# Designing a minibinder against Phytoplasma IscU

The target was the IscU protein from Phytoplasma: MLEINKLYRDLIIKHYQEPQNWGLSQDPDFINITNKNVSCGDSISLQIKILNSKLIDIKYETQACAICCASASLMSINFKNIEISKILEKINHFLAMINNQMYDETQLDKELLLFKHFINFPGRVTCISLPWKSLQELIKTHNKKSY

The starting binder was: NTEELKAEIRELLAQARALMGEIRELKAEAGGMTREQRRRLGILEFLADDLIEALQYPYSDEELEEIVEVLGEMYEEIREEVEELREAVRRNRQ

Predicted structure:
């Protein structure tokens, strides 16, 4: 237990200090969303570029706690060049995991499984969820326009 | 004994909560901190919050001695880093 806690702490610190894909683009081909977590004041501005039903690029900026920032960084590296329908499946499994619901562990990269230690901490679940829910919302909005 | 170890955990929890208060007070004073110092403070806030949650977990009686030792060391490491950061911020203002 305590050794696993060190692993997720190291993961959070790594992605907080060296966030991947951070920095919004001026490219008009990006679609975007801005969301805030009203309970803790965390915010994210998220941009994705979709081509041929695949997420080909993702950028974001956060003003948030270390956990939210790390969650956004980890999310951003997991979905490049992935079909948007598959991304939605993986998001559902991740959100189910951190909400202590049924999920398919094989749908999530090993590092993401470390987040299940936050199940007992509802305030942290909210922070972890913000980037993933924002991506889910953005993809769903895009899908409605494309239909 | 088990009751003494449980009392040590309660005391450590009170200390960790006080330390979190110090971290948040320093965070609110944000002026005079470099970007790197603010990042260090964000890490310390995360670690202190994690310590507070770990201290509230219902450990078995067999675990208590190890838990007190390990979480006590974690508290001291955070406390020392908070004090170093506080001193560094104070020097920036002089």
């Amino acid at each position: 237990m305590l050794e696993i806690n060190k692993l997720y702490r190291d993961l959070i610190i790594k992605h907080y200090q060296e966030p991947q894909n951070w920095g919004l683009s001026q490219d008009p081909d990006f679609i975007n969303i801005t969301n805030k977590n009203v309970s803790c004041g965390d915010s994210i501005s998220l941009q994705i570029k979709i081509l041929n039903s695949k997420l080909i690029d993702i950028k974001y900026e956060t003003q948030a706690c270390a956990i939210c920032c790390a969650s956004a960084s980890l999310m951003s590296i997991n979905f490049k060049n992935i079909e948007i329908s598959k991304i939605l499946e993986k998001i559902n499994h991740f959100l189910a995991m951190i909400n202590n619901q049924m999920y398919d562990e094989t749908q999530l990269d090993k590092e993401l499984l470390l987040f299940k230690h936050f199940i007992n901490f509802p305030g942290r679940v909210t922070c972890i969820s913000l980037p993933w829910k924002s991506l889910q919302e953005l993809i769903k909005t895009h899908n409605k326009k494309s239909y | 004994n088990t009751e003494e170890l449980k009392a040590e955990i309660r005391e450590l929890l009170a200390q960790a909560r006080a330390l979190m208060g110090e971290i948040r007070e320093l965070k609110a004073e944000a002026g005079g901190m470099t970007r790197e110092q603010r990042r260090r403070l964000g890490i310390l806030e995360f670690l202190a919050d994690d310590l507070i949650e770990a201290l509230q977990y219902p450990y078995s009686d067999e675990e208590l001695e190890e838990i007190v030792e390990v979480l006590g060391e974690m508290y001291e490491e955070i406390r020392e880093e908070v004090e170093e950061l506080r001193e560094a911020v104070r020097r920036n203002r002089q």

Nothing was tested at the bench; every structure and every effect on binding was predicted by a model.

## The binder's second helix

Round 1 combined glycine 42 to histidine, aspartate 50 to tyrosine and leucine 71 to glutamine. Between this variant and the parent sequence (the best design so far), the better predicted binder was the parent, by far. Binder Asp50 had hydrogen-bonded to the target's Tyr8 and formed salt bridges with its Arg9 and Arg124, while Gly42 had grazed the target and Leu71, on helix 3, had made no lasting contact. The variant could not be placed reliably on IscU, and no single mutation could be blamed.

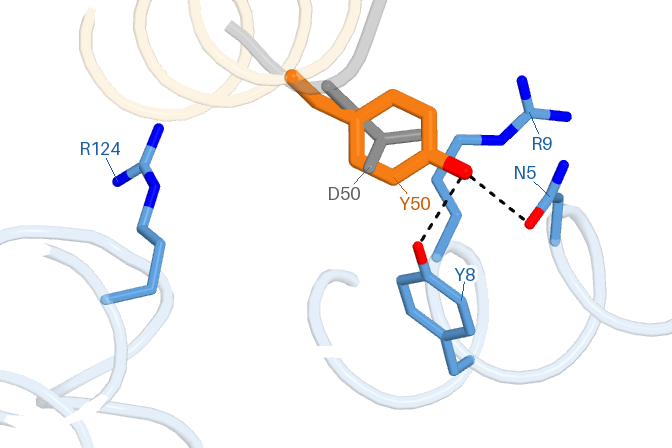
Aspartate 50 to tyrosine, with the old side chain in gray, the new one in orange, and target residues Asn5, Tyr8, Arg9 and Arg124 in blue. These views use one predicted model apiece and draw its polar contacts as dashes; the discussion ignores those that don't recur across predictions.

In round 2, changing arginine 39 to glutamate, leucine 47 to arginine and glutamate 53 to valine was roughly neutral for predicted binding, so the parent sequence stayed. Binder position 39 kept the target's Gln17 but lost its Tyr16, position 47 let go of target Arg9, and Val53 lay against target Phe121 as glutamate had. The original charges at 39 and 53 seemed dispensable, although opposing effects could have cancelled.

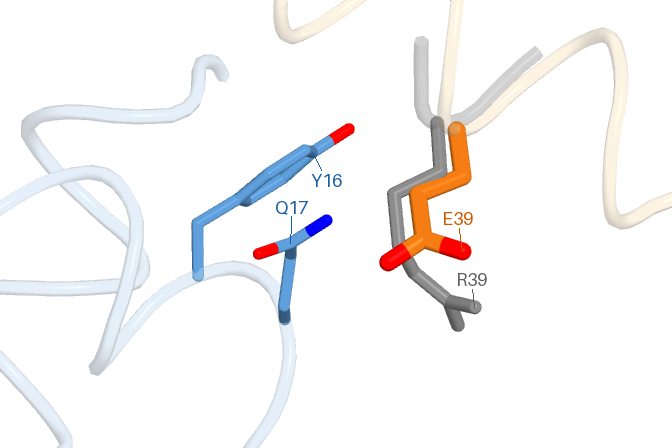
Arginine 39 to glutamate, beside the target's Tyr16 and Gln17.

Round 3 tried glycine 42 to phenylalanine alone, which produced far weaker predicted binding and was discarded. Even without a side chain, binder Gly42 had brushed the target's Tyr16 and Ala66. The variant had no dependable bound structure, perhaps because the helix passed too close to IscU there to admit a ring.

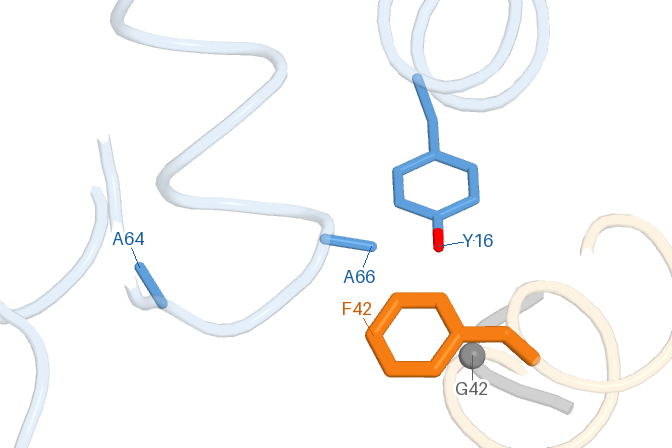
Glycine 42 to phenylalanine, with the target's Tyr16, Ala64 and Ala66.

In round 4, phenylalanine 46 to tryptophan, tyrosine 57 to phenylalanine and tyrosine 59 to threonine were together predicted to impair binding severely, and were dropped. Binder Phe46 had nestled among the target's Tyr8, Arg9, Ile12 and Ile67. In the loop after helix 2, Tyr57 had touched target Met1, while Tyr59 had no regular partner. With no convincing complex for the variant, its new contacts could not be read.

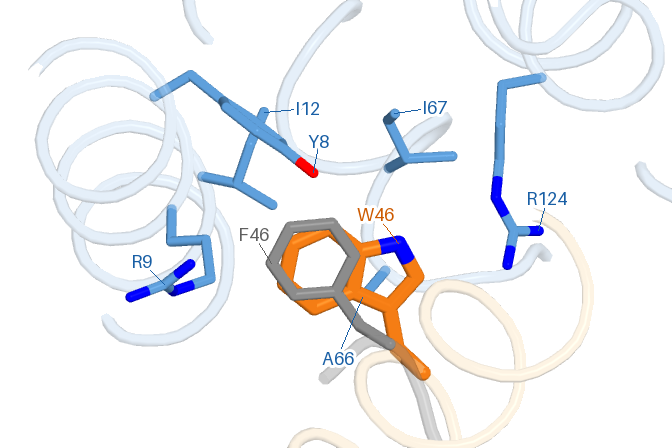
Phenylalanine 46 to tryptophan, among the target's Tyr8, Arg9, Ile12 and Ile67.

Round 5 introduced phenylalanine 46 to tryptophan by itself, which sharply lowered predicted affinity and left the parent sequence in place. Again the binder found no clear position on the target, so this mutation was enough to reproduce the previous failure. Both side chains are aromatic, but a pocket that suited one ring was probably too tight for two fused rings.

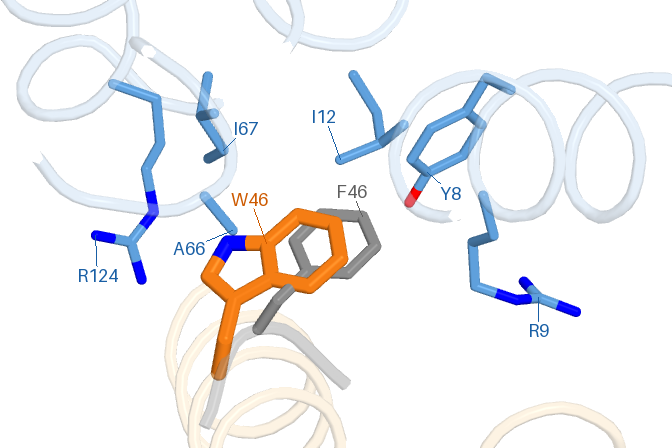
Phenylalanine 46 to tryptophan, near the target's Tyr8, Ile12, Ala66 and Ile67.

## Around the target's Phe121 and Arg124

For round 6's variant, glutamate 53 to aspartate, predicted binding improved, and it became the parent sequence. Binder Asp53 still leaned on the target's Phe121 and added a salt bridge to its Arg124. That arginine also settled against binder Asp49 and gave up its bridge to Asp50. Shortening the side chain by one carbon may have placed the negative charge more favorably.

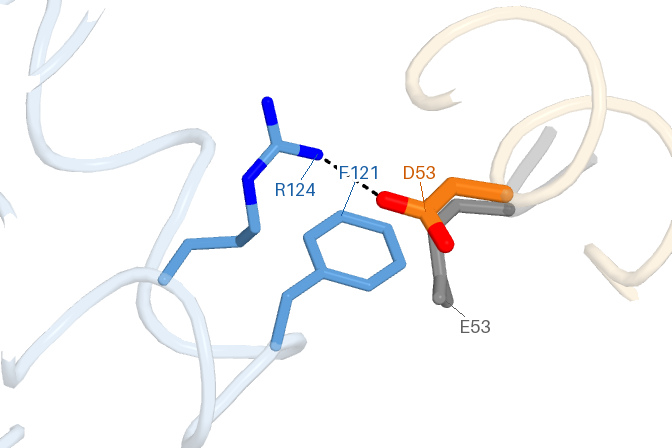
Glutamate 53 to aspartate, next to the target's Phe121 and Arg124.

Round 7 changed alanine 54 to methionine. Of parent and variant, the variant was the better predicted binder, and it was carried forward. Binder Ala54 had made no consistent contact, whereas Met54 reached the target's Leu2, His117 and Phe121. Binder Asp50 also gained a hydrogen bond to that histidine. Methionine's long, flexible, nonpolar side chain plausibly filled space that alanine had left empty.

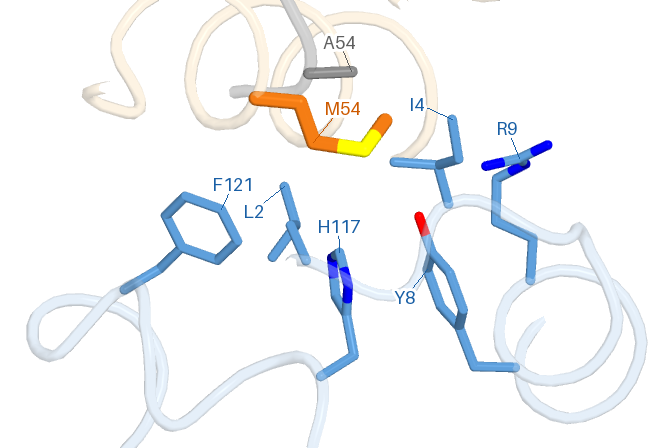
Alanine 54 to methionine, with target residues including Leu2, His117 and Phe121.

In round 8, alanine 30 to isoleucine, aspartate 53 to glutamate and methionine 54 to alanine together hurt modelled binding badly, and none was kept. Binder position 30, in a loop, had no stable target contact either way, and Glu53 retained the target's Phe121 and Arg124. Ala54 lost everything methionine had touched, making it the likeliest cause, though it was not tested alone.

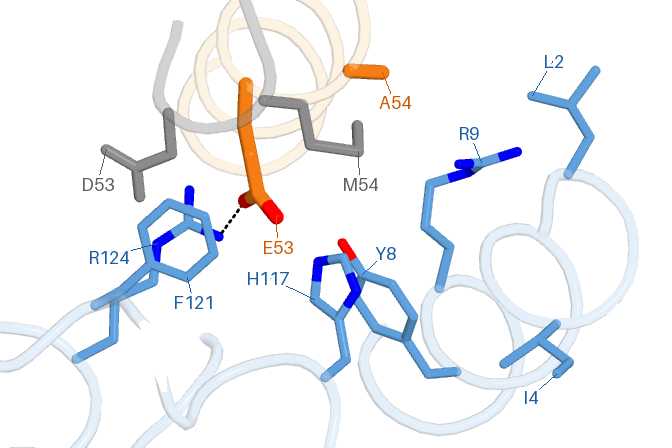
Aspartate 53 to glutamate and methionine 54 to alanine, near the target's Leu2, His117, Phe121 and Arg124.

## Helix 2 from position 47 to 54

Round 9's mutation, aspartate 50 to glutamine, produced essentially unaltered predicted binding and was not adopted. The binder gave up a salt bridge to target Arg9 and hydrogen bonds to target Tyr8 and His117. In exchange, Gln50 hydrogen-bonded to the target's Asn5 and rested against its Tyr8 and Arg9. A neutral amide could apparently stand in for the charge.

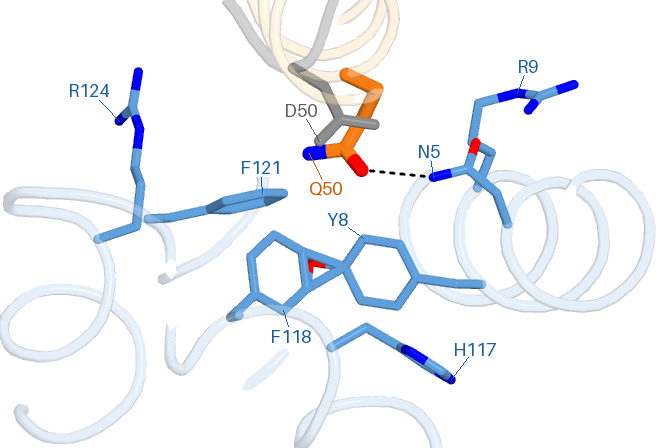
Aspartate 50 to glutamine, with the target's Asn5, Tyr8, Arg9 and His117.

In round 10, aspartate 49 to tryptophan, aspartate 53 to isoleucine and methionine 54 to tryptophan were predicted to impair binding, so the parent sequence stood. Binder Trp49 spread over the target's Phe118, Phe121 and Arg124, and Ile53 stayed on that Phe121. Trp54 hydrogen-bonded to target Tyr8 and kept target His117, but left Leu2 and Phe121 on IscU. The added bulk may not have repaid the loss of the methionine's fit and of the salt bridges to target Arg124.

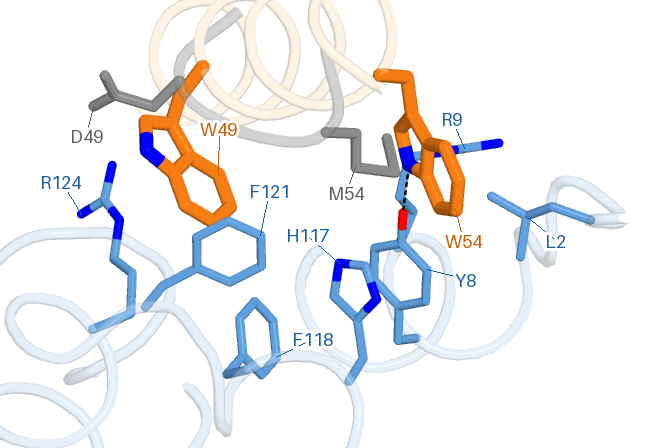
Methionine 54 to tryptophan and aspartate 49 to tryptophan, near the target's Tyr8, His117, Phe118, Phe121 and Arg124.

Introducing leucine 47 to isoleucine in round 11 greatly lowered computed affinity, and the mutation was rejected. Binder Leu47 had lain against target Arg9, while Ile47 met target Ile13 instead. Binder Asp50 and Met54 both lost their hold on the target's His117. Isoleucine branches closer to the backbone and may have nudged the helix, but the contacts did not fully explain so large a drop.

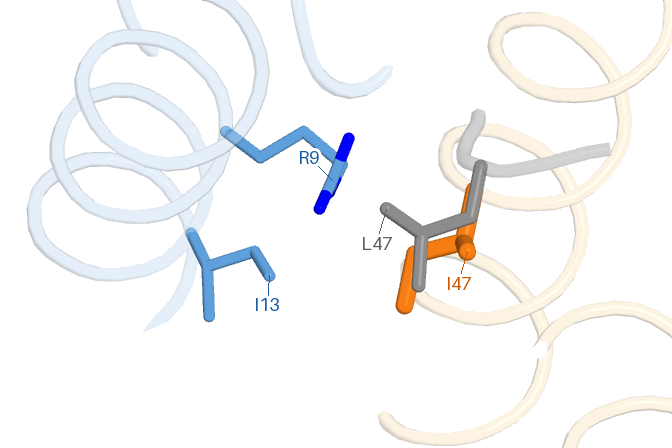
Leucine 47 to isoleucine, beside the target's Arg9 and Ile13.

Round 12 combined aspartate 50 to glutamine, aspartate 53 to tryptophan and isoleucine 67 to valine. For this variant, predicted binding improved, and all three mutations entered the parent sequence. Binder Trp53 traded the salt bridge to target Arg124 for a broad nonpolar contact with the target's Met1, Phe118 and Phe121. Gln50 again hydrogen-bonded to target Asn5. On helix 3, Ile67 had touched target Ile4, whereas Val67 only skimmed target Leu2. Since Gln50 alone had been neutral, tryptophan on an aromatic patch was an appealing explanation, but its share was not isolated.

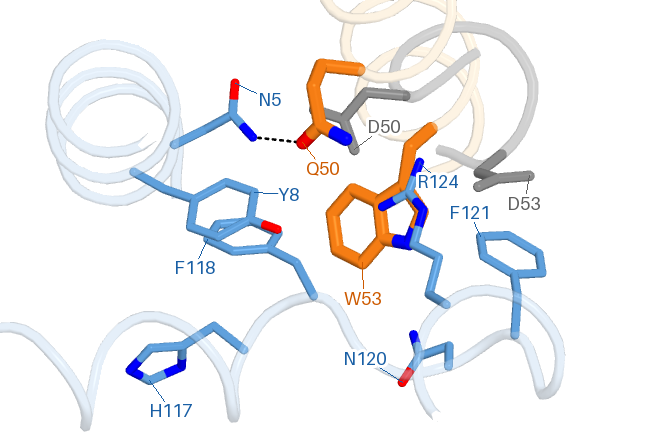
Aspartate 50 to glutamine and aspartate 53 to tryptophan, with the target's Asn5, Tyr8, Phe118 and Phe121.

Round 13 tried glutamine 50 to aspartate, tryptophan 53 to methionine and methionine 54 to alanine. Of the two designs, the parent sequence was much the better predicted binder and was retained. Binder Asp50 recovered its salt bridge to target Arg9 but lacked the hydrogen bond to target Asn5. Met53 covered the target's Phe118, Phe121 and Arg124 while missing its Met1. Ala54 hardly reached target Asn5, where methionine had covered that residue and the target's Met1 and Leu2. A loosened grip on IscU's N-terminus was a likely reason.

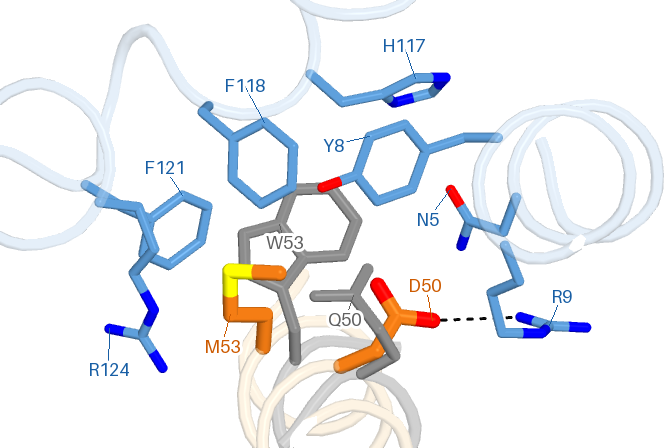
Tryptophan 53 to methionine and glutamine 50 to aspartate, near the target's Asn5, Arg9, Phe118, Phe121 and Arg124.

In round 14, the single change of methionine 54 to glycine hurt predicted binding greatly and was set aside. Binder Gly54 held none of the target's Met1, Leu2 and Asn5. Its neighbors suffered too, as Gln50 lost its hydrogen bond to target Asn5 and Trp53 came away from target Phe118. Methionine appeared to anchor this end of helix 2, and glycine's flexibility may also have weakened the helix.

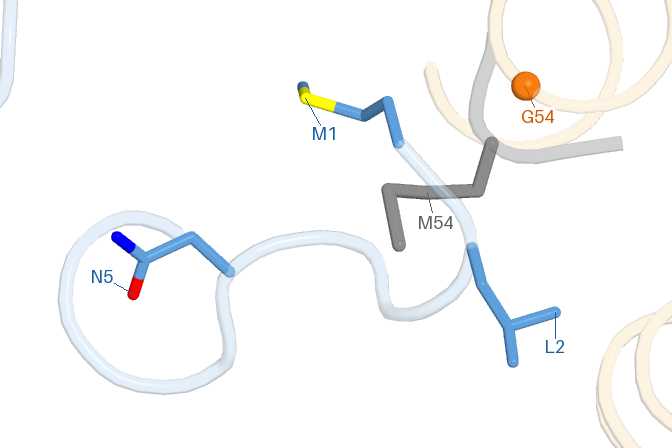
Methionine 54 to glycine, beside the target's Met1, Leu2 and Asn5.

## Along the target's N-terminal helix

Glutamate 66 to arginine, in round 15, produced about the same modelled binding, and the parent sequence remained. Both side chains reached from binder helix 3 to the target's Leu2, and arginine added a salt bridge to its Glu3. Salt bridges exposed to water often contribute little, which may have been the case here.

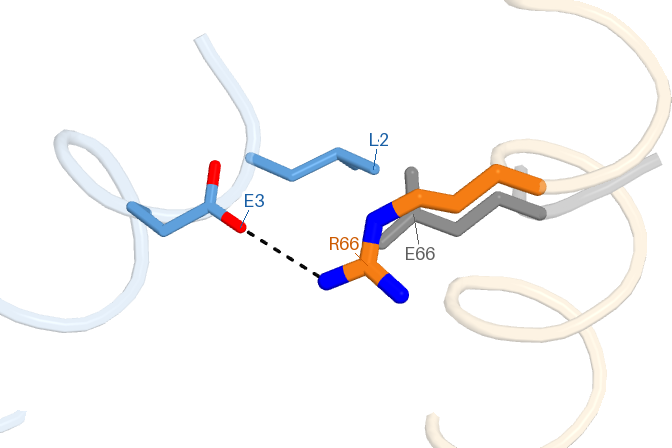
Glutamate 66 to arginine, next to the target's Leu2 and Glu3.

In round 16, phenylalanine 46 to tyrosine, glutamine 50 to asparagine and valine 67 to isoleucine were predicted to impair binding heavily, and were not kept. Binder Tyr46 stayed in its pocket and Asn50 still hydrogen-bonded to target Asn5, but both lost target Tyr8. Binder Ile67 rested on target Leu2, while Ile43 and Leu47 slipped off target Ile13 and Arg39 left target Tyr16. The extra hydroxyl or the shorter amide may have unseated helix 2, though the mutations' effects could not be separated.

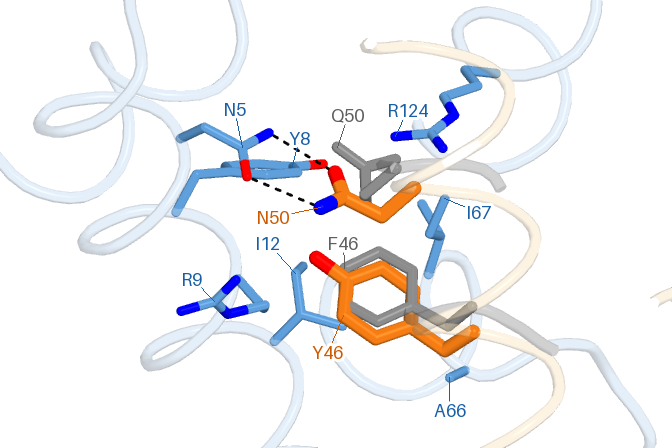
Phenylalanine 46 to tyrosine and glutamine 50 to asparagine, among the target's Asn5, Tyr8, Arg9, Ile12 and Ile67.

## The whole interface

The best design overall came from round 12 and was predicted to bind far better than the starting sequence. It differed by aspartate 50 to glutamine, glutamate 53 to tryptophan, alanine 54 to methionine and isoleucine 67 to valine, and its interface was modelled with confidence.

Its sequence was: NTEELKAEIRELLAQARALMGEIRELKAEAGGMTREQRRRLGILEFLADQLIWMLQYPYSDEELEEVVEVLGEMYEEIREEVEELREAVRRNRQ

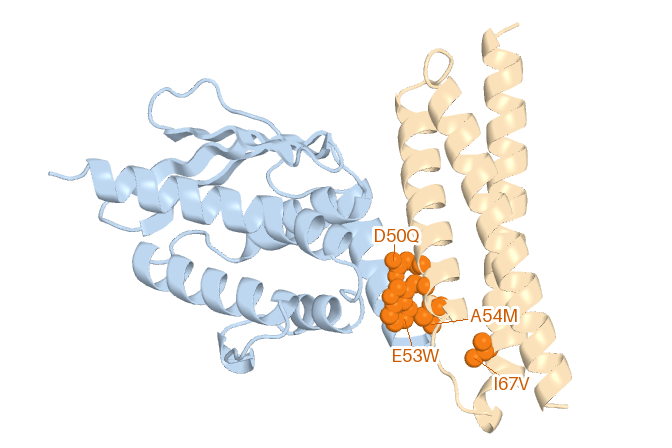
The final complex, with the target in pale blue, the binder in pale orange and the side chains that differ from the start as orange spheres.

Against IscU, the predictions favored an interface carried by one face of binder helix 2. At its center they preferred phenylalanine at 46, among the target's Tyr8, Arg9, Ile12, Ile13, Ala66 and Ile67, with glycine at 42 and leucine at 47. Binder Ile43, never varied, covered the target's Ile13, Tyr16 and Gln17. Further along, they favored a long nonpolar methionine at 54 against the target's N-terminus.

Binder position 50 accepted either aspartate or glutamine as a hydrogen-bonding partner. Position 53 did well with aspartate bridging to target Arg124 or, in the best design, tryptophan on the target's Phe118 and Phe121, while binder Asp49 maintained a bridge to that arginine. Helix 3 added support around target Leu2, where an extra salt bridge nearby brought no clear gain.

The predictions argued against a bulky ring at binder position 42, tryptophan at 46, isoleucine at 47 and a tiny residue at 54. Near the center of this interface, shape seemed to matter so much that even chemically similar replacements could be costly.